# Reading a minibinder interface with DNA-3-methyladenine glycosylase II

The target is DNA-3-methyladenine glycosylase II from Planctomycetia.

Target sequence: MSTSFYKKARKHLSGNCPVMKQIIDRVGPCTLTPNGDDPFTLLVRCIISQQISTKAARSIYERLAAALNGPPPTSGTDQEKSAALTIPLAKLAEFTEAKYKECGISGPKQRTMRAVIDHVNANPELLPSIPDLGDDAIREQLTIIKGVGPWTVDMYLLFGLGRPDVLAVGDYGIKVAVKNQFNLRKLPDAAKMTKLAKPWEPYRSVASWYLWRSLELKADVE

Starting binder: ETPLERALKKKVKDDLPDATPKQQRKQFKMLLIVAEAAMADEDDDPDQMGQALNFLVWKYEKVINQ

Backbone model:
């Protein structure tokens, strides 16, 4: 997403939602930066990150990438360093249970990795087609994979692919932010979230980022 | 201090060891707000709550390292 895109999103959100205007005025410009990795690498990052801390996830990911690509270069171009962090599907497909354990990858995550690899191999046009697929089509095609749920796909769309109009209705951070900013009595369900988010279209990813930032504003007051 | 508060302080210390005490307190308060709201919701999904908390720490880590 470009600087011009974020300026348009900010103007739209501020003009169409007084709640968003207040948040935007306090937070400032959006700094959301999508990951630049290939589609398969992005899925592996999302799976590793499930249910563990960000530090633990980074440590596991770095061990996995090193096992697949060799140790990261101590010096080199940004492109060479980035290549050391990709996850080659064909090499991962050859991983044994012992290799996964050496990286610190749990049994359930191993099964999810296997399910993704099997699904991609059975559907070889899926990942190449992702740039041309809409968000709902991607959700439908990925959530059928055991271990890949709606929240994981929404994070993949928003942070991995940089999709502009993602509303992760199951995200507790967004649910809490909406409850607080709209003075709701309880956490909103998916229908309520979708209704309140309508004025944010087609910039619901940017709105989501601001909602997550609004939790920081509440923390500062308390 | 509740057991939840102790657990979240430990999580912040483990995840953000290089953050200042002020930054750690800010992140702790953010996590507490989200966790208390999620625990009050009878339809809470603990797996998705844990992932949301991890994401909030990751986002905060990005802010403090820039």
């Amino acid at each position: 997403m470009s600087t011009s895109f974020y300026k348009k999103a900010r103007k739209h959100l501020s003009g169409n939602c007084p709640v968003m205007k207040q948040i935007i005025d306090r937070v400032g410009p959006c700094t959301l930066t999508p990951n630049g990795d290939d589609p398969f690498t992005l899925l592996v990052r999302c799976i590793i990150s499930q249910q563990i801390s960000t530090k633990a996830a980074r440590s596991i990911y770095e061990r996995l990438a090193a096992a697949l690509n060799g140790p990261p270069p101590t010096s080199g171009t940004d492109q060479e360093k980035s290549a050391a962090l990709t996850i080659p599907l064909a090499k991962l497909a050859e991983f044994t249970e012992a290799k996964y354990k050496e990286c610190g990858i749990s049994g359930p995550k191993q099964r999810t990795m296997r399910a993704v690899i099997d699904h991609v191999n059975a559907n070889p046009e899926l990942l190449p087609s992702i740039p041309d697929l809409g968000d709902d089509a991607i959700r439908e095609q990925l959530t059928i994979i055991k271990g890949v749920g709606p929240w994981t796909v929404d994070m993949y769309l928003l942070f991995g692919l940089g999709r502009p109009d993602v509303l992760a209705v199951g995200d507790y951070g967004i649910k809490v932010a909406v409850k607080n900013q709209f003075n709701l009595r309880k956490l909103p369900d998916a229908a309520k979230m979708t209704k309140l988010a309508k004025p944010w279209e087609p910039y619901r990813s940017v709105a989501s980022w601001y909602l997550w930032r609004s939790l920081e504003l509440k923390a500062d007051v308390e | 201090e509740t057991p939840l508060e102790r657990a979240l302080k430990k999580k912040v210390k483990d995840d953000l060891p290089d953050a200042t005490p002020k930054q750690q307190r800010k992140q702790f308060k953010m996590l507490l707000i989200v966790a208390e709201a999620a625990m009050a919701d009878e339809d809470d999904d603990p797996d998705q709550m844990g992932q949301a908390l991890n994401f909030l720490v990751w986002k905060y880590e990005k802010v403090i390292n820039q």

All structures here are computed, and every verdict on binding is a prediction drawn from a modelled interface, not a measurement.

## The binder's second and third helices

Problem: With the starting binder as the baseline, what does V34M do in helix 2?

Solution: It comes out behind in the prediction. Valine nestles against target Y172, V176 and L215, whereas the methionine variant cannot be placed reliably. The longer side chain probably lacks room.

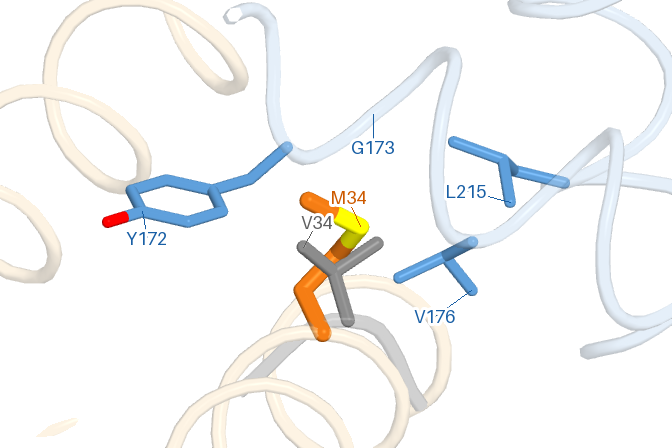
V34M beside target Y172, V176 and L215, with the old side chain gray, the new one orange and target residues blue. The close-ups each come from a single predicted structure, whose polar contacts are dashed; the text counts only contacts that most of the models share.

Problem: How does A52S/E61T, in helix 3, compare?

Solution: Predicted binding is stronger, and this variant becomes the baseline. Alanine only grazes target Y172 and G173, while serine hydrogen-bonds to target D171 and the Y172 backbone. Threonine gives up the salt bridge to target R58. The new hydrogen bonds plausibly outweigh that loss, though neither mutation is tested alone.

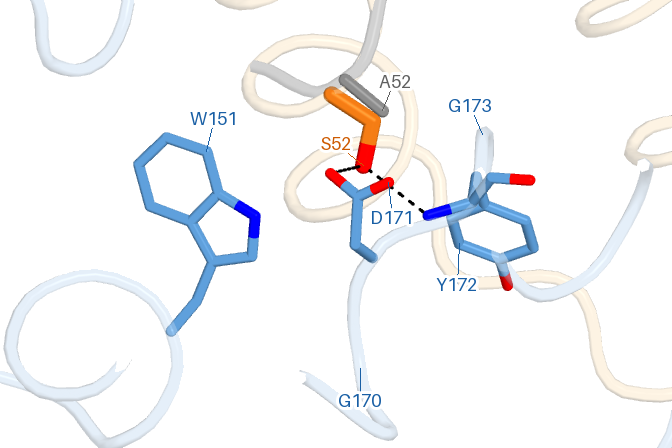
A52S with target D171, Y172 and G173.

Problem: What follows from T61E/V63R, near the end of helix 3?

Solution: It comes out far ahead in the prediction, and the baseline now carries A52S/V63R relative to the start. Glutamate restores the salt bridge to target R58. Valine had no lasting contact, but arginine pairs with target E216 and lies against R213 despite their like charges. Binder W58 also gains contact with target T54 and F159. Charge pairing likely helps, but the credit cannot be divided.

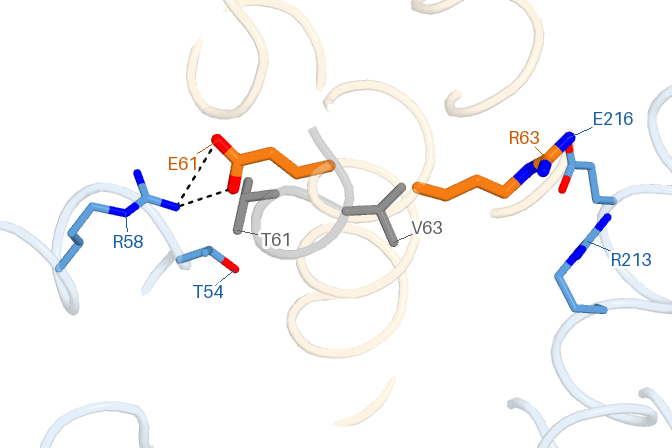
T61E/V63R with target R58, R213 and E216.

Problem: What happens with M30I/Q48P, in helices 2 and 3?

Solution: The pair is predicted to be highly damaging. Isoleucine keeps methionine's contacts with target L215 and E216 and adds A219. Proline retains target Y172 but loses glutamine's reach to W151 and G170. Lacking a backbone amide hydrogen, it may also disturb the start of helix 3.

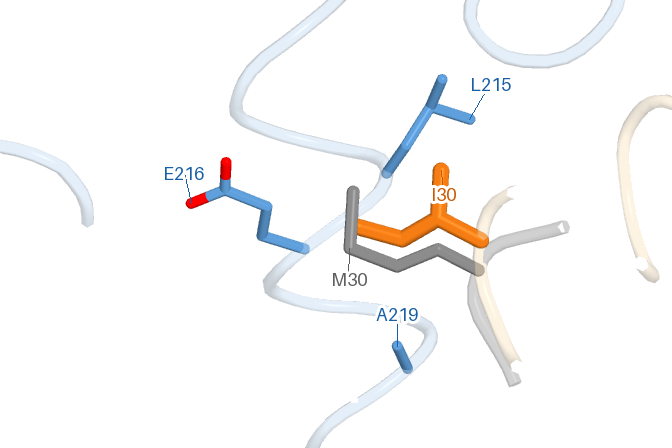
M30I against target L215, E216 and A219.

## Around the polar positions of helix 3

Problem: How does D14E/N54R, spanning helices 1 and 3, fare?

Solution: Predicted binding is much weaker. In the baseline, binder D14 merely brushes target K55, while binder N54 hydrogen-bonds to the target's I52 backbone and, through its own backbone, to target T54. The variant has no dependable bound arrangement. Arginine may be too long for such a close approach, although D14E could contribute.

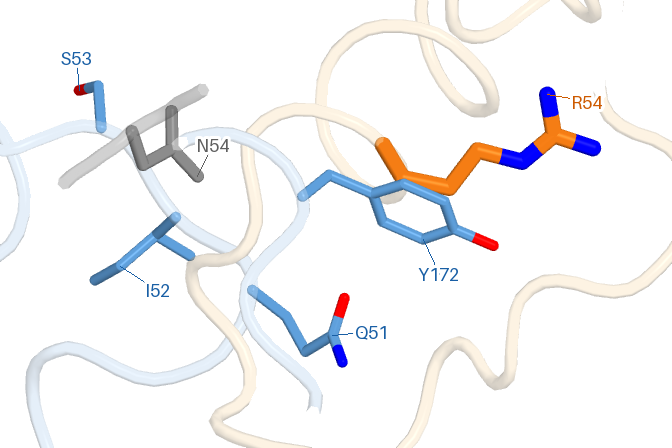
N54R overlaid on the baseline pose, near target Q51, I52 and S53.

Problem: What if histidines enter helix 3, as N54H/R63H?

Solution: This variant falls far behind in the prediction. Binder H54 rests on target Q51 without asparagine's hydrogen bonds, H63 loses the salt bridge to target E216, and the binder shifts. Histidine seems to offer neither asparagine's geometry nor arginine's reach and charge.

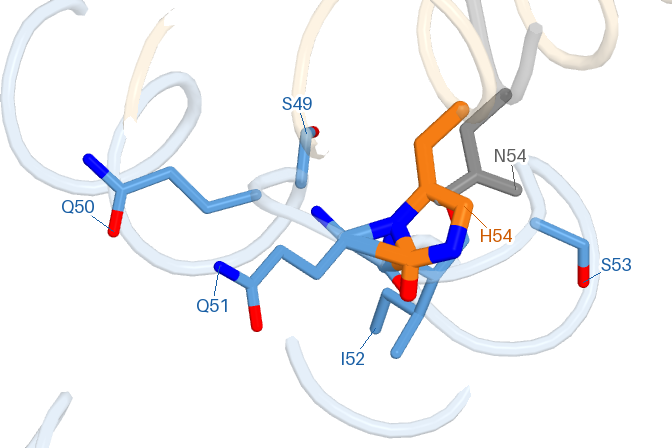
N54H beside target Q51, I52 and S53.

Problem: And a single histidine in that helix, S52H?

Solution: Predicted binding weakens. Histidine keeps the hydrogen bond to the target's Y172 backbone but trades the one to D171 for one to W151. In helix 2, binder K29, I33 and A37 lose some packing, suggesting that the larger ring nudges the binder out of position.

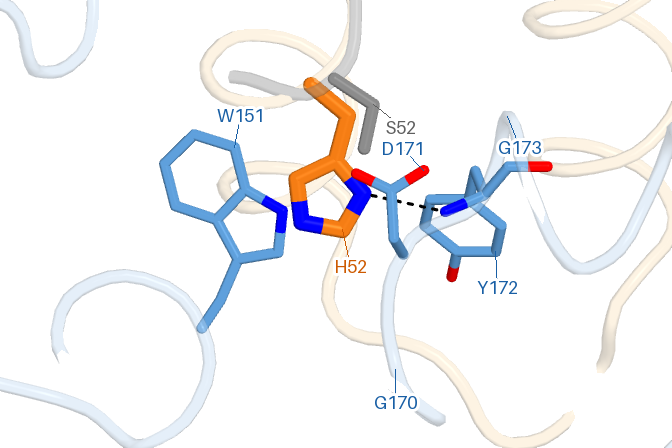
S52H among target W151, D171 and Y172.

Problem: Next door in the binder, what does Q51M do?

Solution: It is predicted to be severely damaging. The binder's glutamine lies against the target's own Q51 and W151, and with methionine the model finds no convincing placement. The side chains are similar in size, so the polar amide probably matters.

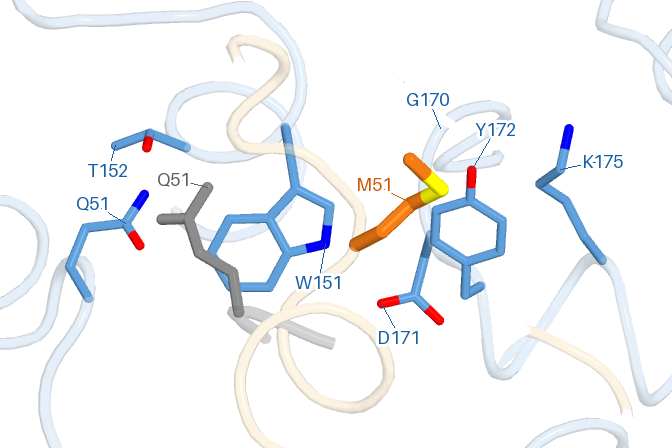
Binder Q51M superimposed on the baseline pose, with target Q51, W151 and D171.

## Packing along the helix faces

Problem: Where does K29M/M49F, in helices 2 and 3, land?

Solution: It lands far behind in the prediction. Baseline K29 touches target A219 and hydrogen-bonds to the E222 backbone, and binder M49 leans on target Y172. The variant's position is uncertain. Losing lysine's amine or crowding that tyrosine with a rigid ring could each be responsible.

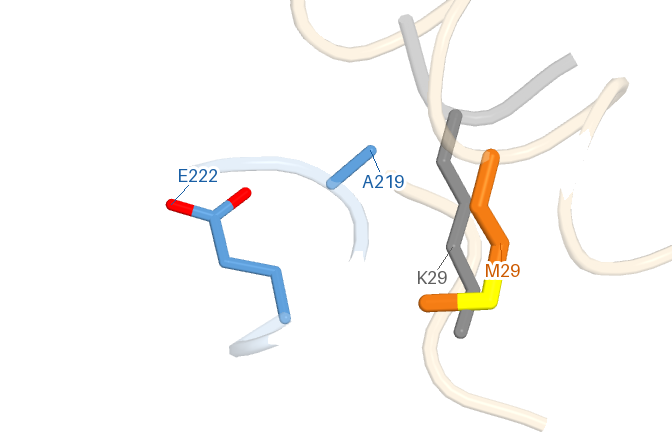
K29M laid onto the baseline pose, beside target A219 and E222.

Problem: What comes of I33N/F55L, in the middle of the same helices?

Solution: Predicted binding drops sharply. Binder I33 meets target K218, A219 and E222, and binder F55 sits among target W151, M155, F159 and W212. Neither replacement holds a lasting contact. Asparagine is likely too polar for its site, and leucine too small for the aromatic patch.

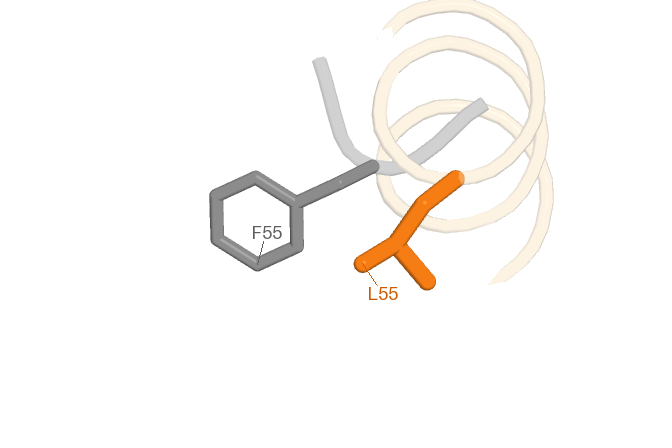
F55L with the old binder laid onto the new pose, where no target residue is close enough to draw.

Problem: How do the arginines of K59R/Y60R perform late in helix 3?

Solution: They come out behind in the prediction. Binder R59 touches target W212 as lysine did, and R60 engages target E216, which tyrosine only skimmed. Meanwhile binder K26 loses its salt bridge to E216, so the added positive charge may compete for an existing partner.

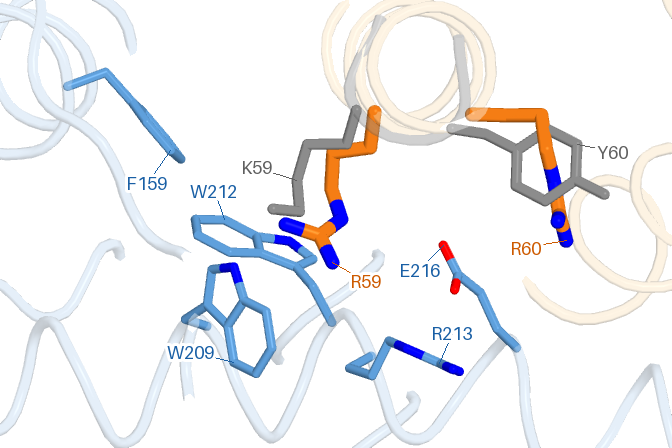
K59R/Y60R near target W212, R213 and E216.

Problem: What is the effect of M30L/S52R, in helices 2 and 3?

Solution: It is predicted to be very damaging. Baseline M30 lies against target L215 and E216, and binder S52 bonds to target D171 and Y172, but the variant gives no trustworthy complex. As with histidine, bulk at position 52 may be the trouble, though M30L is not tested separately.

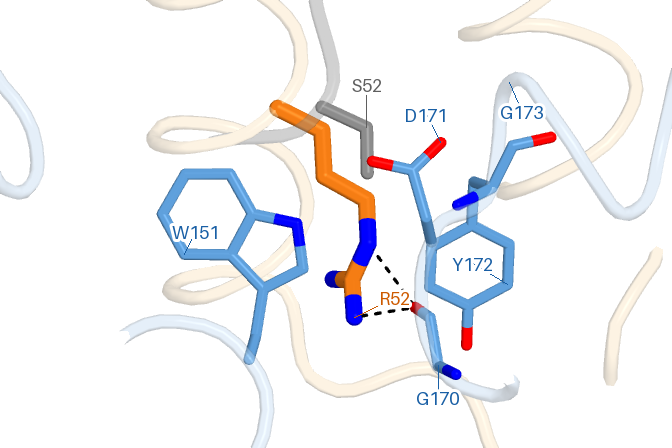
S52R with target W151, D171 and Y172.

Problem: What about a leucine in each of those helices, I33L/N54L?

Solution: Predicted binding is far weaker. Binder L33 keeps target K218 but loses A219 and E222. Binder L54 touches target Q51 and I52 without asparagine's hydrogen bonds, and the salt bridge from binder E61 to target R58 disappears. Both branching at 33 and polarity at 54 may matter.

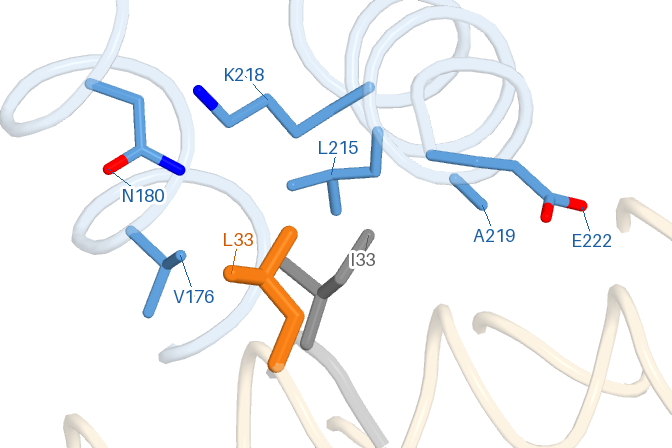
I33L beside target K218, A219 and E222.

## Helix 3 and its neighbours in helix 2

Problem: How does swapping isomers in helix 3, L56I, turn out?

Solution: The variant trails far behind in the prediction. Leucine rests against target L215, while isoleucine leaves the binder without a reliable placement. Branching closer to the backbone may spoil the fit or strain the helix.

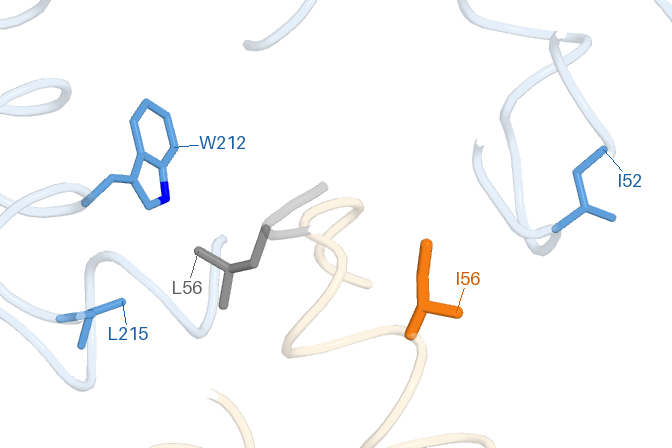
L56I overlaid on the baseline pose, with target I52, W212 and L215.

Problem: What does K29R/Q48F bring to helices 2 and 3?

Solution: It brings much weaker predicted binding. Arginine keeps lysine's contact with target A219 and its hydrogen bond to the E222 backbone, though it no longer packs against E222. Phenylalanine meets target W151, G170 and Y172, just as glutamine does. These contacts do not explain so large a drop.

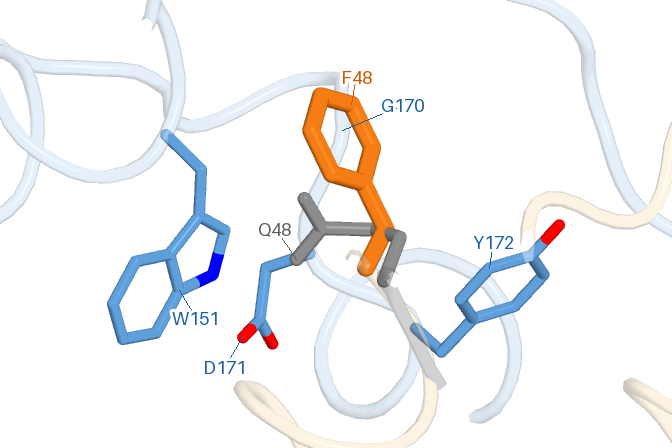
Q48F against target W151, G170 and Y172.

Problem: How does V34D/D47Y, in helix 2 and early helix 3, compare?

Solution: It is predicted to be strongly damaging. Baseline V34 fits among target Y172, G173, V176 and L215, while binder D47 hardly reaches target Q51. The variant cannot be positioned with confidence. Burying a charge in valine's largely nonpolar site is a likely cost, with tyrosine's share unknown.

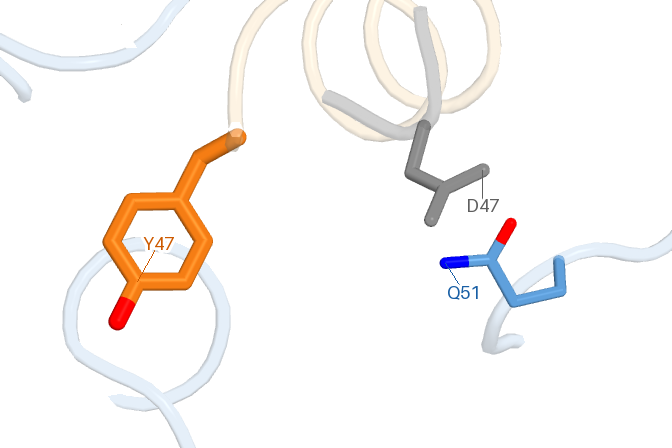
D47Y superimposed on the baseline pose, near target Q51.

Problem: What does K59F do late in helix 3?

Solution: It is predicted to be advantageous and joins the baseline. Lysine touches only target W212, whereas phenylalanine spreads across W209, W212 and R213. Binder Q66 also gains a hydrogen bond to target T31. An aromatic ring appears to suit these tryptophans better than a flexible, charged chain.

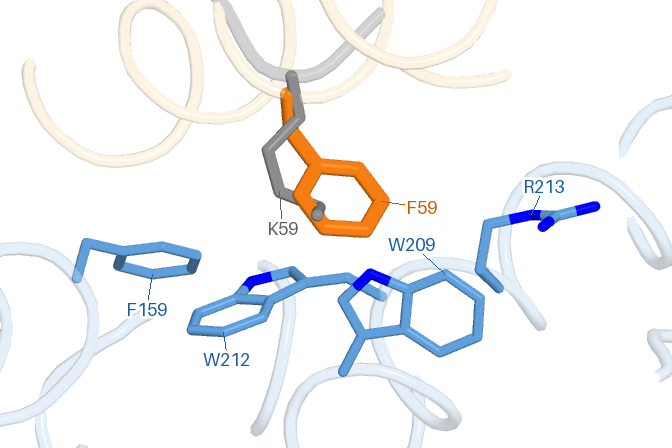
K59F with target W209, W212 and R213.

Problem: Where does I33Y/L56K, in helices 2 and 3, stand against this baseline?

Solution: It comes out far behind in the prediction. Baseline I33 lies along target K218, A219 and E222, and binder L56 covers target L215, but the variant's contacts are too uncertain to read. Tyrosine may be too bulky, and lysine may bring charge into a nonpolar contact.

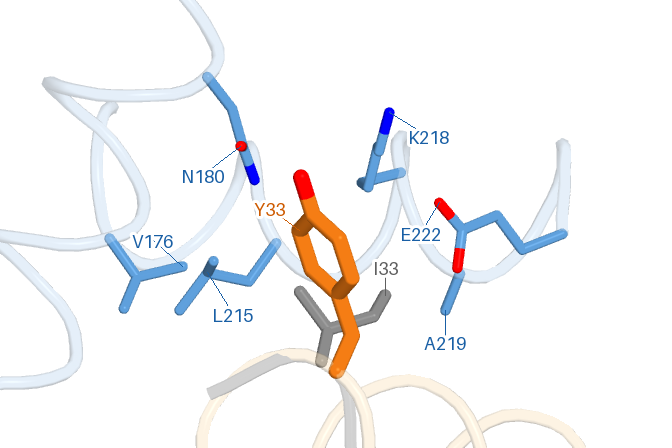
I33Y laid onto the baseline pose, near target K218, A219 and E222.

## The whole interface

The best design carries A52S/K59F/V63R. It comes out far ahead of the start in the prediction, and its interface is modelled with confidence.

Final binder: ETPLERALKKKVKDDLPDATPKQQRKQFKMLLIVAEAAMADEDDDPDQMGQSLNFLVWFYEKRINQ

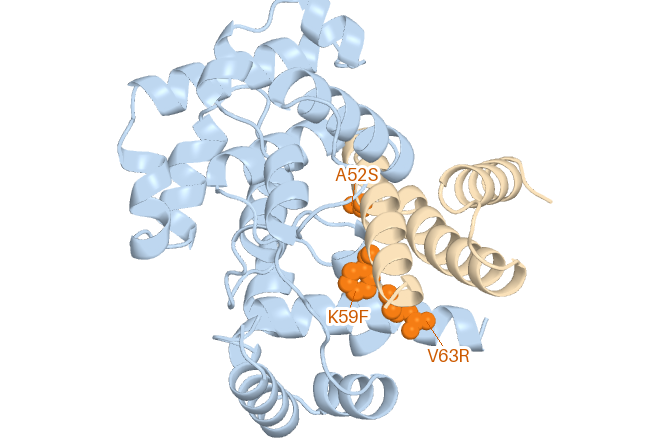
The final complex, with the target pale blue, the binder pale orange and the A52S/K59F/V63R side chains as orange spheres.

The predictions favor a helix 3 that matches each patch it crosses. Near target W151, D171 and Y172, they favor glutamines at binder positions 48 and 51 and a small hydrogen-bonding serine at 52, followed by asparagine at 54 for the target's I52 backbone. Aromatic binder residues F55, W58 and F59 cover the surface around target F159, W209 and W212. Toward the edges, binder E61 pairs with target R58, and binder K26 and R63 with target E216.

The nonpolar contacts around target Y172, L215 and A219 appear sensitive to shape, favoring binder M30, I33, V34, M49 and L56, though only positions 34 and 56 are tested alone. The predictions argue against extra length or charge at 34, bulk at 52, altered branching at 56, proline at 48, and replacing the amides at 51 and 54.